The target was a type II and III secretion system protein from Pseudomonas, possibly just one domain of it, and the binder was a nanobody of 124 residues. The site took in several of the target's strands and neighbouring loops.

Target sequence: MRWKIALLLLASASAASVQAADLKFSSAVDFTKMEVLLKDDQGANPDLVHLSVALAPAATERARAISLEALGQPLNLSINGQHISTGTVRSELGGELRITMSRSVAKRLLPTLID

Starting nanobody: QVQLVESGGGLVQAGGSLTLSCVASGRTISTYNMGWFRQAPGKEREFVAAISRSSGSANYADSVKGRFTISRDDAKNTVYLQMNSLKPEETAVYYCAAGRPSLFADSEYDYDYWGQGTQVTVSS

Computed backbone of the complex, before any changes:
């Protein structure tokens, strides 16, 4: 890290890339319950898919710790090796979580949930 | 099914304060993240504040940090938004929302239940 690190960290060139936290789940280990809402024509955005999960105890604690540390900061969410979304963490996670994704992401993810 | 009713809106001078309330019925709010959004005429609905069910932690849009405070009283099934140092650009319809816990609870798509809104008008 050079003398420009403070300025570089304030510069926008790569502000989120290295510093974004990662939250990674394996559905076989980390999810104890899964529900998918595939279509809601009365929803605000019908192109979105919603996955609702209950987390195993160890995954709950991991999600809580990571979300608390990343509060107000960008975080990358992955499931089964698939990038789901990146966003700003607005709340601490508990043992239940709804995950919103695009249809293209869902097409890649959903087959892996039932393997 | 959760019904949400906002109140406390009205006309206020710039620099003034208002407290919004959101009363829920049908179910307790103790299992929901609660949020406030606003929509000015001709603009998209935007995030204002959220408060977590699990820790009660609050988070705010950058434009309102330090001036607005979200709180919840689960015994009264009510969520509040204290708005201080109001600016004319904060004139909008303010909506209360409830949703299942979500990592990125600043999107309207993370909320399942919405109130009808309360008008806040900030005059210069």
């Amino acid at each position: 890290m050079r003398w420009k690190i403070a300025l570089l960290l304030l510069a926008s060139a790569s502000a989120a890339s290295v510093q974004a936290a990662d939250l990674k789940f394996s559905s076989a280990v980390d999810f104890t319950k899964m529900e998918v809402l595939l279509k809601d024509d009365q929803g605000a955005n019908p192109d979105l898919v919603h996955l609702s999960v209950a987390l195993a105890p160890a995954a709950t604690e991991r999600a809580r710790a990571i979300s608390l540390e990343a509060l107000g900061q960008p975080l990358n969410l992955s499931i089964n090796g698939q990038h789901i979304s990146t966003g700003t963490v607005r709340s601490e996670l508990g043992g239940e979580l709804r995950i919103t994704m695009s249809r293209s992401v869902a097409k890649r993810l959903l087959p892996t949930l039932i393997d | 099914q959760v019904q949400l009713v906002e109140s406390g809106g009205g006309l206020v001078q710039a620099g003034g304060s208002l407290t919004l309330s959101c009363v829920a019925s049908g179910r307790t709010i103790s299992t929901y993240n609660m949020g406030w959004f606003r929509q000015a005429p001709g603009k998209e609905r935007e995030f204002v504040a959220a408060i977590s069910r699990s820790s009660g932690s609050a988070n705010y849009a950058d434009s309102v940090k330090g001036r607005f405070t979200i709180s919840r009283d689960d015994a009264k099934n009510t969520v509040y938004l204290q708005m201080n140092s109001l600016k004319p650009e904060e004139t909008a319809v303010y909506y209360c929302a409830a949703g299942r816990p979500s990592l990125f609870a600043d999107s309207e798509y993370d909320y399942d239940y919405w109130g009808q809104g309360t008008q806040v008008t900030v005059s210069s």

Numbering runs sequentially along each chain, without an antibody scheme. On the target, the site included Leu75, Leu77, the strands from Ser85 to Val89 and Glu96 to Thr100, and the loop between them. Every structure and binding change here came from a computational model judging predicted interfaces, and nothing was measured.

With the starting nanobody as the running best, we begin with Asn59 to Trp in CDR2. Predicted affinity fell. The asparagine had rested against the target's Arg90 and hydrogen-bonded to it, whereas the variant could not be placed reliably. A bulky indole was probably a poor substitute for that small polar partner.

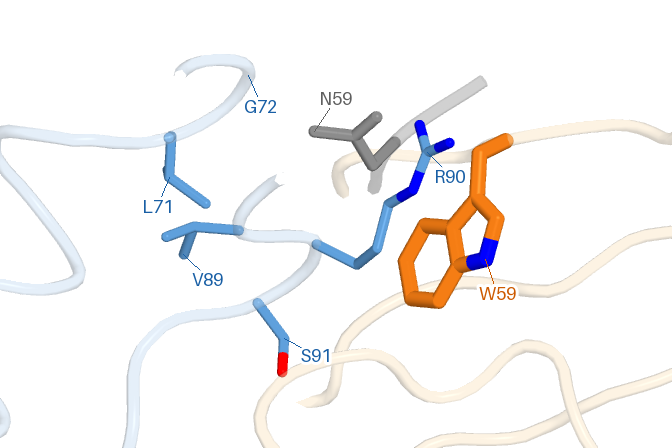
Asn59 to Trp near the target's Val89, Arg90 and Ser91, with the old side chain gray, the new one orange and target residues blue. These views use one predicted model apiece and draw its polar contacts as dashes; some don't hold up in repeat predictions, and the text doesn't count them.

Ser55 to Lys, also in CDR2, came out behind in the prediction. Serine had hydrogen-bonded to the target's Glu92. Lysine might seem a natural match for glutamate, but no dependable pose emerged, perhaps because it was too long for the spacing.

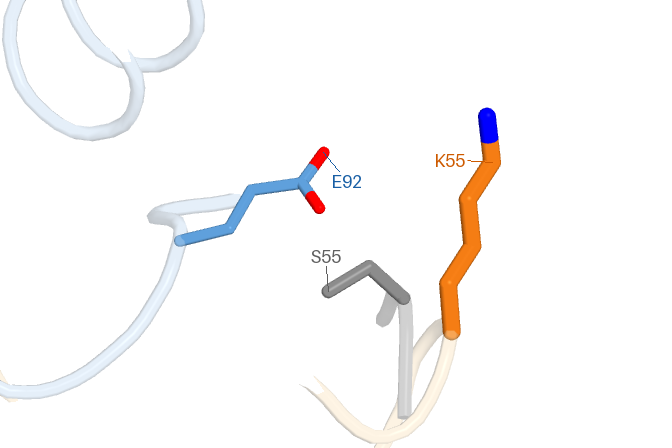
Ser55 to Lys beside the target's Glu92.

In CDR3, Phe104 to Lys lowered predicted affinity. The ring had lain across the target's Leu75 and the strand from Ser85 to Gly87 and Thr88. The variant's placement was uncertain, and a flexible, charged chain presumably could not cover that surface as a flat ring did.

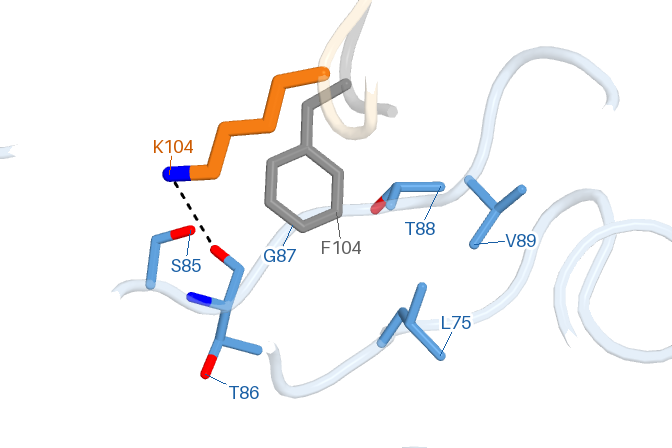
Phe104 to Lys by the target's Leu75 and Ser85 through Val89.

With Tyr109 to Arg, predicted affinity fell. This CDR3 tyrosine had leaned on the target's Ala44, Asn45 and Leu48, with a backbone hydrogen bond to Arg98. The model found no convincing pose, and losing the ring while adding positive charge near that arginine may explain why.

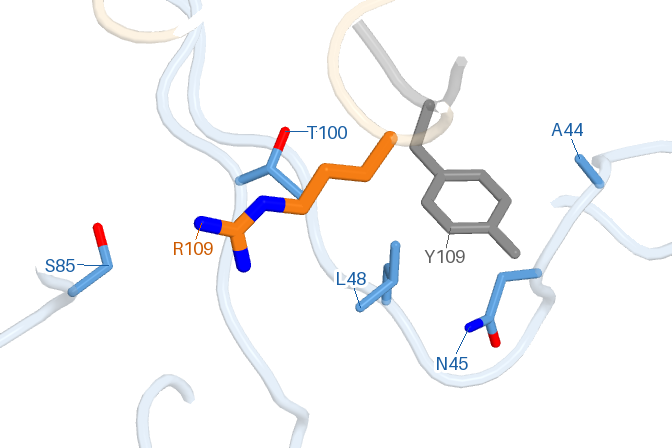
Tyr109 to Arg near the target's Ala44, Asn45 and Leu48.

Asp106 to Asn, in CDR3, finished behind in the prediction. Aspartate had formed a salt bridge with the target's Arg90, and the variant had no trustworthy pose. Since asparagine is about the same size but neutral, the charge was probably what mattered.

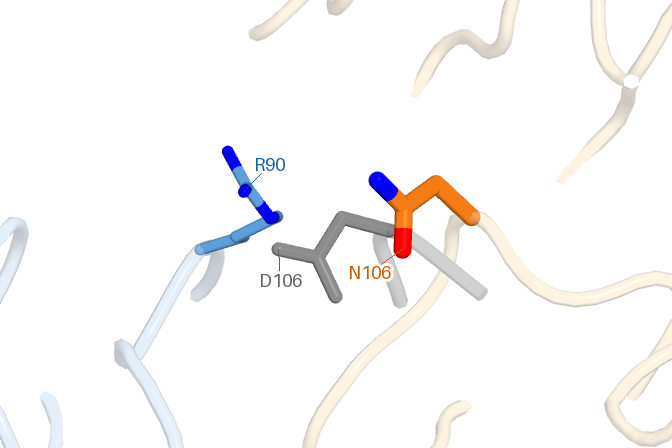
Asp106 to Asn beside the target's Arg90.

Further along CDR3, Asp110 to Ala reduced predicted affinity. Aspartate had made a backbone hydrogen bond to the target's Arg98 and another hydrogen bond to Thr100. Alanine's side chain cannot hydrogen-bond, which may be why the complex could not be modelled with confidence.

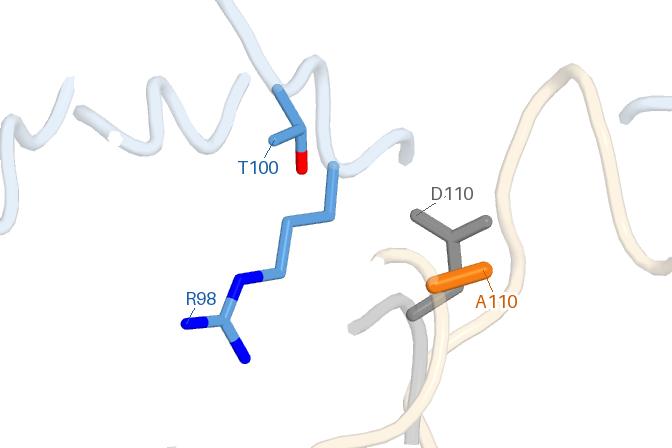
Asp110 to Ala near the target's Arg98 and Thr100.

At the same position, Asp110 to Glu raised predicted affinity and became the running best. Glutamate kept the bonds to the target's Arg98 and Thr100, while the binder's Phe104 gained contact with the target's Leu77. The longer acid may have let the loop settle more comfortably.

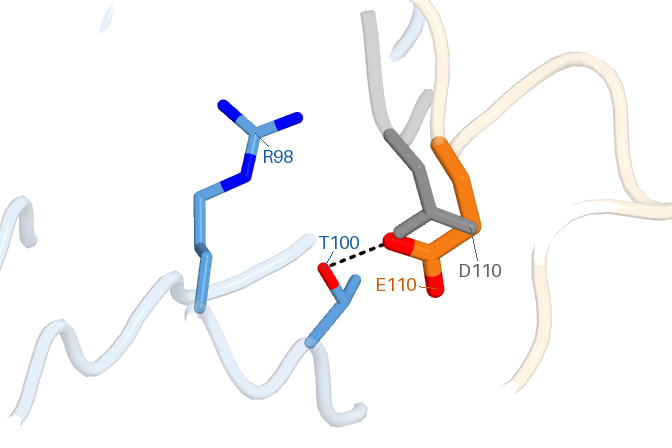
Asp110 to Glu near the target's Arg98 and Thr100.

One design paired Pro101 to Glu with Leu103 to His in CDR3, and predicted affinity fell sharply. Pro101 had bonded backbone to backbone with the target's Arg98. Leu103 had done likewise with Arg90 while nestling against Leu75, Val89 and Leu93. No reliable pose remained. Polar groups likely suited this greasy area badly, though neither edit was tested alone.

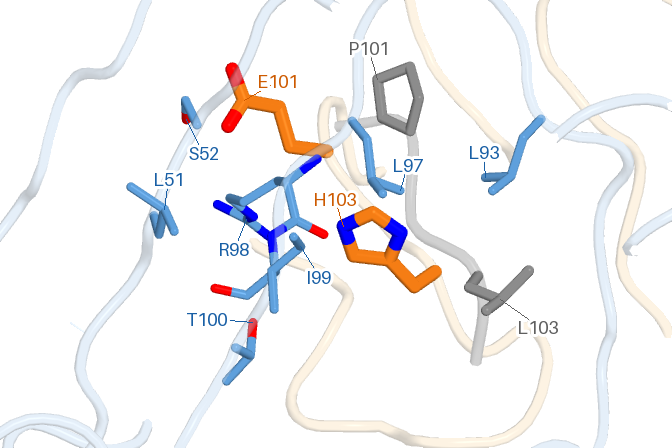
Pro101 to Glu and Leu103 to His, laid onto the earlier pose, near the target's Leu93, Leu97 and Arg98.

Ala50 to Met in CDR2, with Arg100 to Pro and Ser102 to Gly in CDR3, came out far ahead in the prediction and became the running best. Neither Ala50 nor Arg100 had held a steady contact. Now methionine lay against the target's Arg90 and proline against Arg98, while glycine, like serine, only grazed the surface. The binder's Asn59 bonded to the Arg90 backbone, though its Asn33, Phe47 and Phe104 lost contacts with Ser91, Arg90 and Leu77, respectively. Nonpolar packing along the arginines plausibly helped, but the credit belonged to the set.

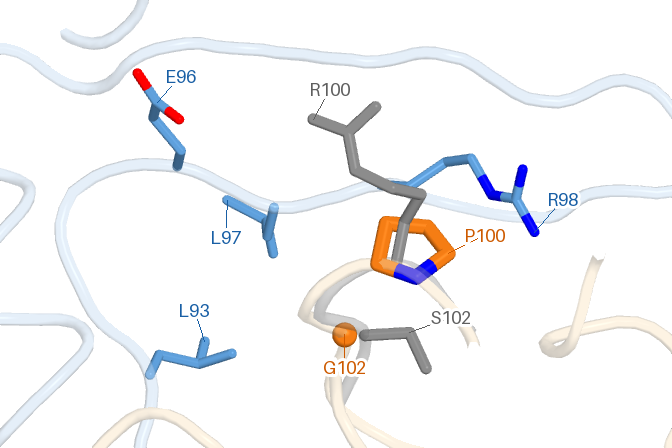
Arg100 to Pro and Ser102 to Gly near the target's Leu93, Glu96, Leu97 and Arg98.

Predicted affinity dropped steeply when Leu103 to Arg, Glu110 to Asn and Tyr111 to His were combined in CDR3. Leucine had touched the target's Val89 and Leu93, glutamate had bonded to Arg98 and Thr100, and tyrosine had merely brushed Arg98. The new pose was unresolved. Placing a charge among hydrophobic residues and removing an acid could both have hurt.

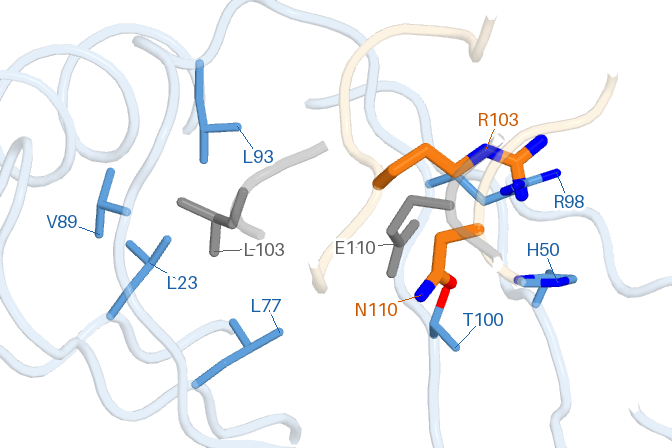
Leu103 to Arg and Glu110 to Asn, overlaid on the earlier pose, near the target's Val89, Leu93, Arg98 and Thr100.

Back in CDR2, Asn59 to Asp came out ahead in the prediction, giving a new running best. A hydrogen bond to the backbone of the target's Arg90 gave way to a salt bridge with that residue, the likely source of the gain. The binder's Met50 reached Ser91, and its Leu103 traded Val89 and the Arg90 backbone bond for Leu97. The framework's Lys65 also drew near Arg90, a potentially repulsive pairing.

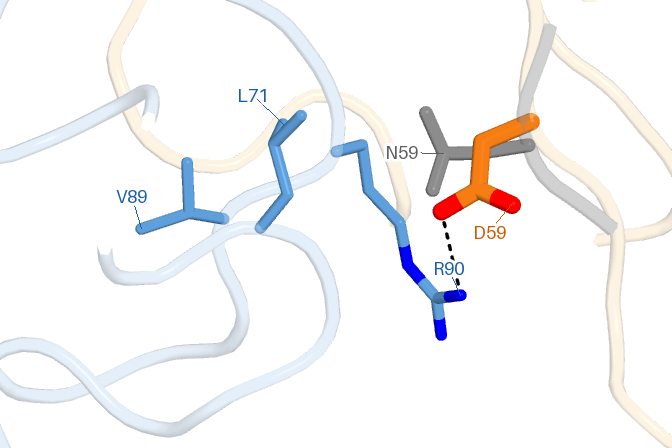
Asn59 to Asp by the target's Leu71, Val89 and Arg90.

Gly102 to Glu, Leu103 to Lys and Phe104 to Gln together fell far behind in the prediction. Glycine had scarcely met the target, but leucine had sat against its Leu77, Leu93 and Leu97, and phenylalanine had covered Leu75 and the adjacent strand. Making this stretch polar probably undid the packing, and the model could not settle on a pose.

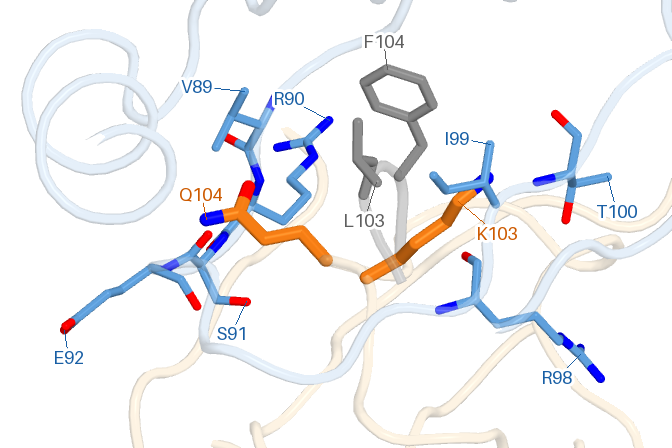
Leu103 to Lys and Phe104 to Gln, superimposed on the earlier pose, near the target's Val89 through Glu92 and Arg98 through Thr100.

For Ser52 to Ile with Ser57 to Asn, both in CDR2, predicted affinity fell. Old and new side chains alike only skimmed the target's loop around Ser91 and Glu92, and the binder's Met50 lost its contact with Ser91. The added bulk apparently bought no useful packing.

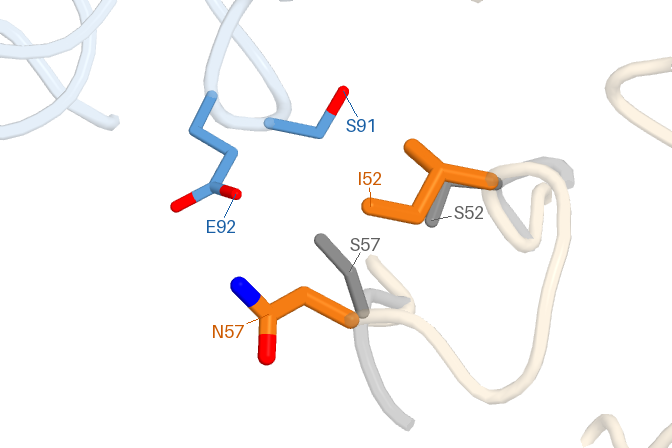
Ser52 to Ile and Ser57 to Asn beside the target's Ser91 and Glu92.

Arg53 to Lys in CDR2, together with Leu103 to Ile, lifted predicted affinity and took over as the running best. Lysine gave up arginine's faint touch on the target's Glu96. Isoleucine kept Leu77, Leu93 and Leu97 and added Ile99. The branched side chain may have fitted better, although its effect was not isolated.

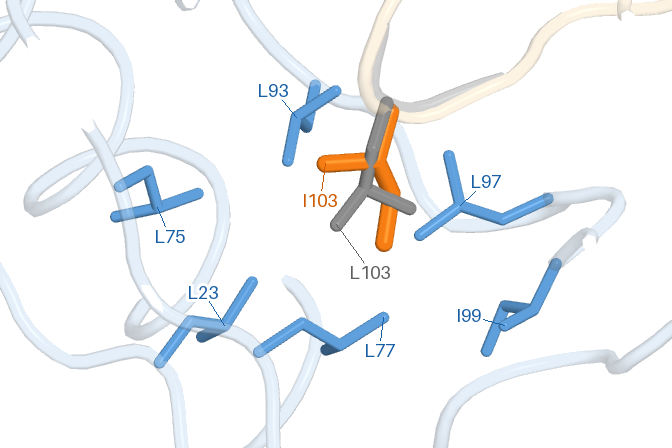
Leu103 to Ile among the target's Leu77, Leu93, Leu97 and Ile99.

Predicted affinity rose with Ser54 to Arg, Gly102 to Pro and Ile103 to Val, and this design became the running best. Arginine reached the target's Gly94, where serine had made no steady contact. Proline touched as lightly as glycine had, and valine kept only Leu77. Proline may have stiffened CDR3 usefully, but the contacts alone did not explain the gain.

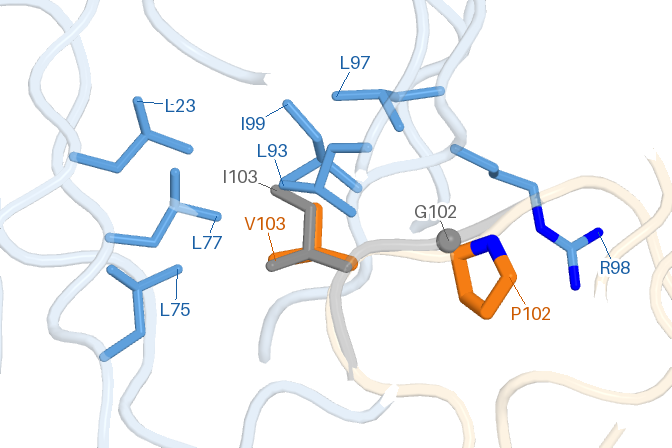
Gly102 to Pro and Ile103 to Val near the target's Leu77, Leu93, Leu97 and Arg98.

Phe104 to Leu, Asp106 to Arg and Tyr109 to Phe sent predicted affinity down sharply. The original residues had covered the target's Leu75 and neighbouring strand, paired with Arg90, and rested on Leu48, respectively. No credible pose was found. Turning a salt bridge into a meeting of two arginines was a likely cause, though the other edits may have contributed.

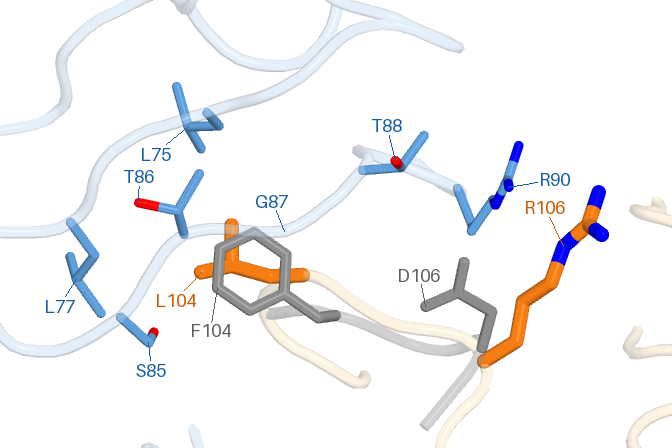
Phe104 to Leu and Asp106 to Arg near the target's Leu75, Ser85 through Thr88, and Arg90.

A design carrying Lys53 to Trp, Pro100 to Arg and Pro102 to Ser landed well behind in the prediction. The pose shifted. Tryptophan bonded to the backbone of the target's Glu92 and lay on Gly94, but arginine lost proline's packing on Arg98, and serine touched only lightly. Despite new contacts around Ser91 and Glu92, the binder's Met50 and Tyr60 let go of Arg90, and its Arg54 left Gly94. Removing both prolines may have loosened CDR3.

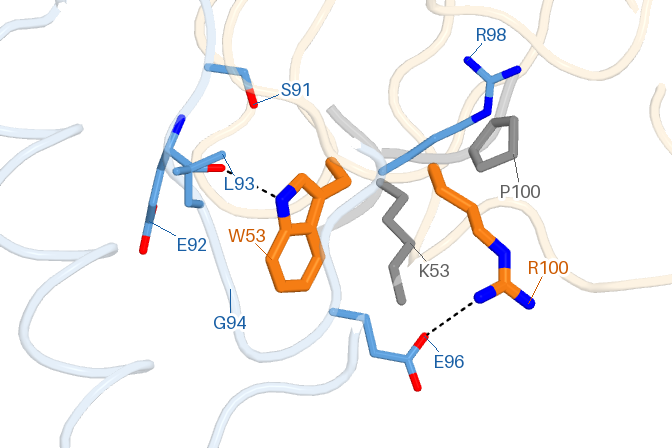
Lys53 to Trp and Pro100 to Arg near the target's Glu92, Gly94, Glu96 and Arg98.

Combining Met50 to Ser, Asp59 to Gln and Asp106 to Glu brought a large fall in predicted affinity. Serine lost methionine's contacts with the target's Arg90 and Ser91. Glutamine still touched Arg90 but had no salt bridge, whereas Glu106 preserved its own. The binder's Tyr60 also lost its bond to Arg90, and its Phe104 slipped off Ser85. A weaker hold on Arg90 seemed the likeliest explanation.

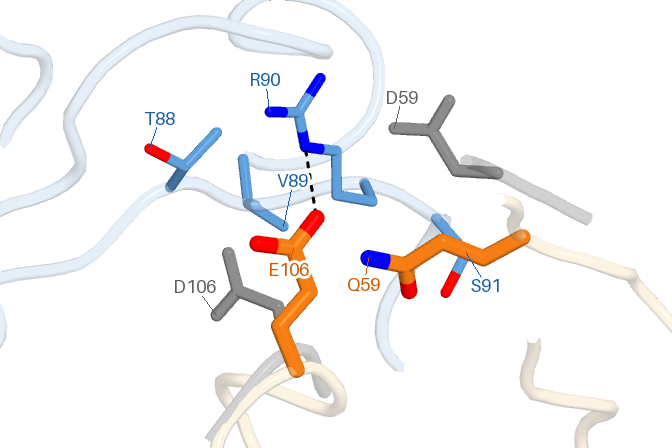
Asp59 to Gln and Asp106 to Glu around the target's Arg90.

Pro101 to Leu with Val103 to Ile came out behind in the prediction. Leucine kept the backbone bond to the target's Arg98 and added packing on Glu96 and Leu97, while isoleucine reached beyond Leu77 to Leu93, Leu97 and Ile99. The richer contacts did not account for the fall. Isoleucine had appeared in an earlier gain, so losing proline's rigidity was one possible cause.

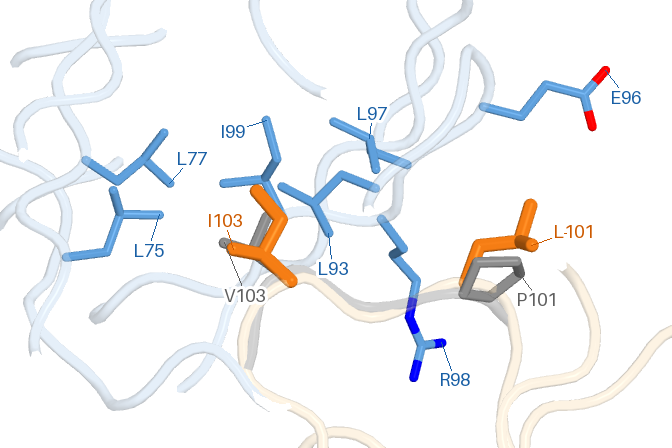
Pro101 to Leu and Val103 to Ile near the target's Leu77, Leu93 and Glu96 through Ile99.

The best design overall was therefore the one that introduced Arg54, Pro102 and Val103, carrying forward Met50, Lys53, Asp59, Pro100 and Glu110. It came out far ahead of the start in the prediction, with a confidently modelled interface.

Its sequence: QVQLVESGGGLVQAGGSLTLSCVASGRTISTYNMGWFRQAPGKEREFVAMISKRSGSADYADSVKGRFTISRDDAKNTVYLQMNSLKPEETAVYYCAAGPPPVFADSEYEYDYWGQGTQVTVSS

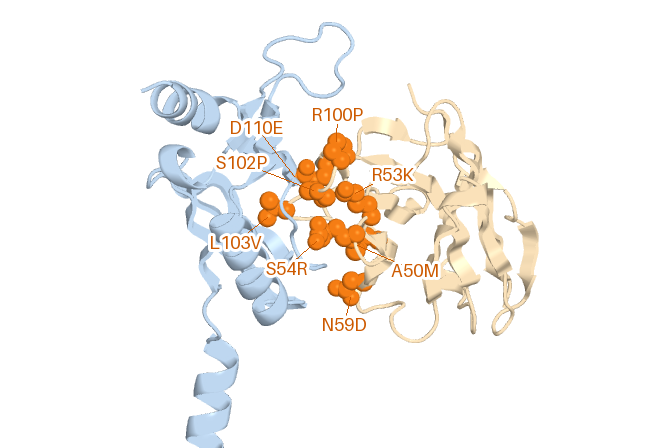
The whole final complex, with the target pale blue, the binder pale orange and side chains that differ from the start as orange spheres.

What did this target want? The predictions favored a binder built around the target's two arginines and the nonpolar surface nearby. Arg90 was best met by acids at binder positions 59 and 106, with Met50 and Phe47 alongside and a backbone bond from Tyr60. Arg98 was held by the binder's Pro100, the backbone of Pro101 and a salt bridge from Asp112, with Glu110 bonding to both it and the target's Thr100.

Elsewhere on the binder, the predictions favored an aliphatic side chain at 103 against the target's Leu77, phenylalanine at 104 across Leu75 and the adjoining strand, and tyrosine at 109 on Leu48. Prolines at 100 to 102 belonged to the best design, though none was tested alone. The predictions argued against polar or charged residues at 103 and 104, removing the acids, tryptophan at 59, lysine at 55 and arginine at 109, and against assuming that more contacts would mean tighter binding.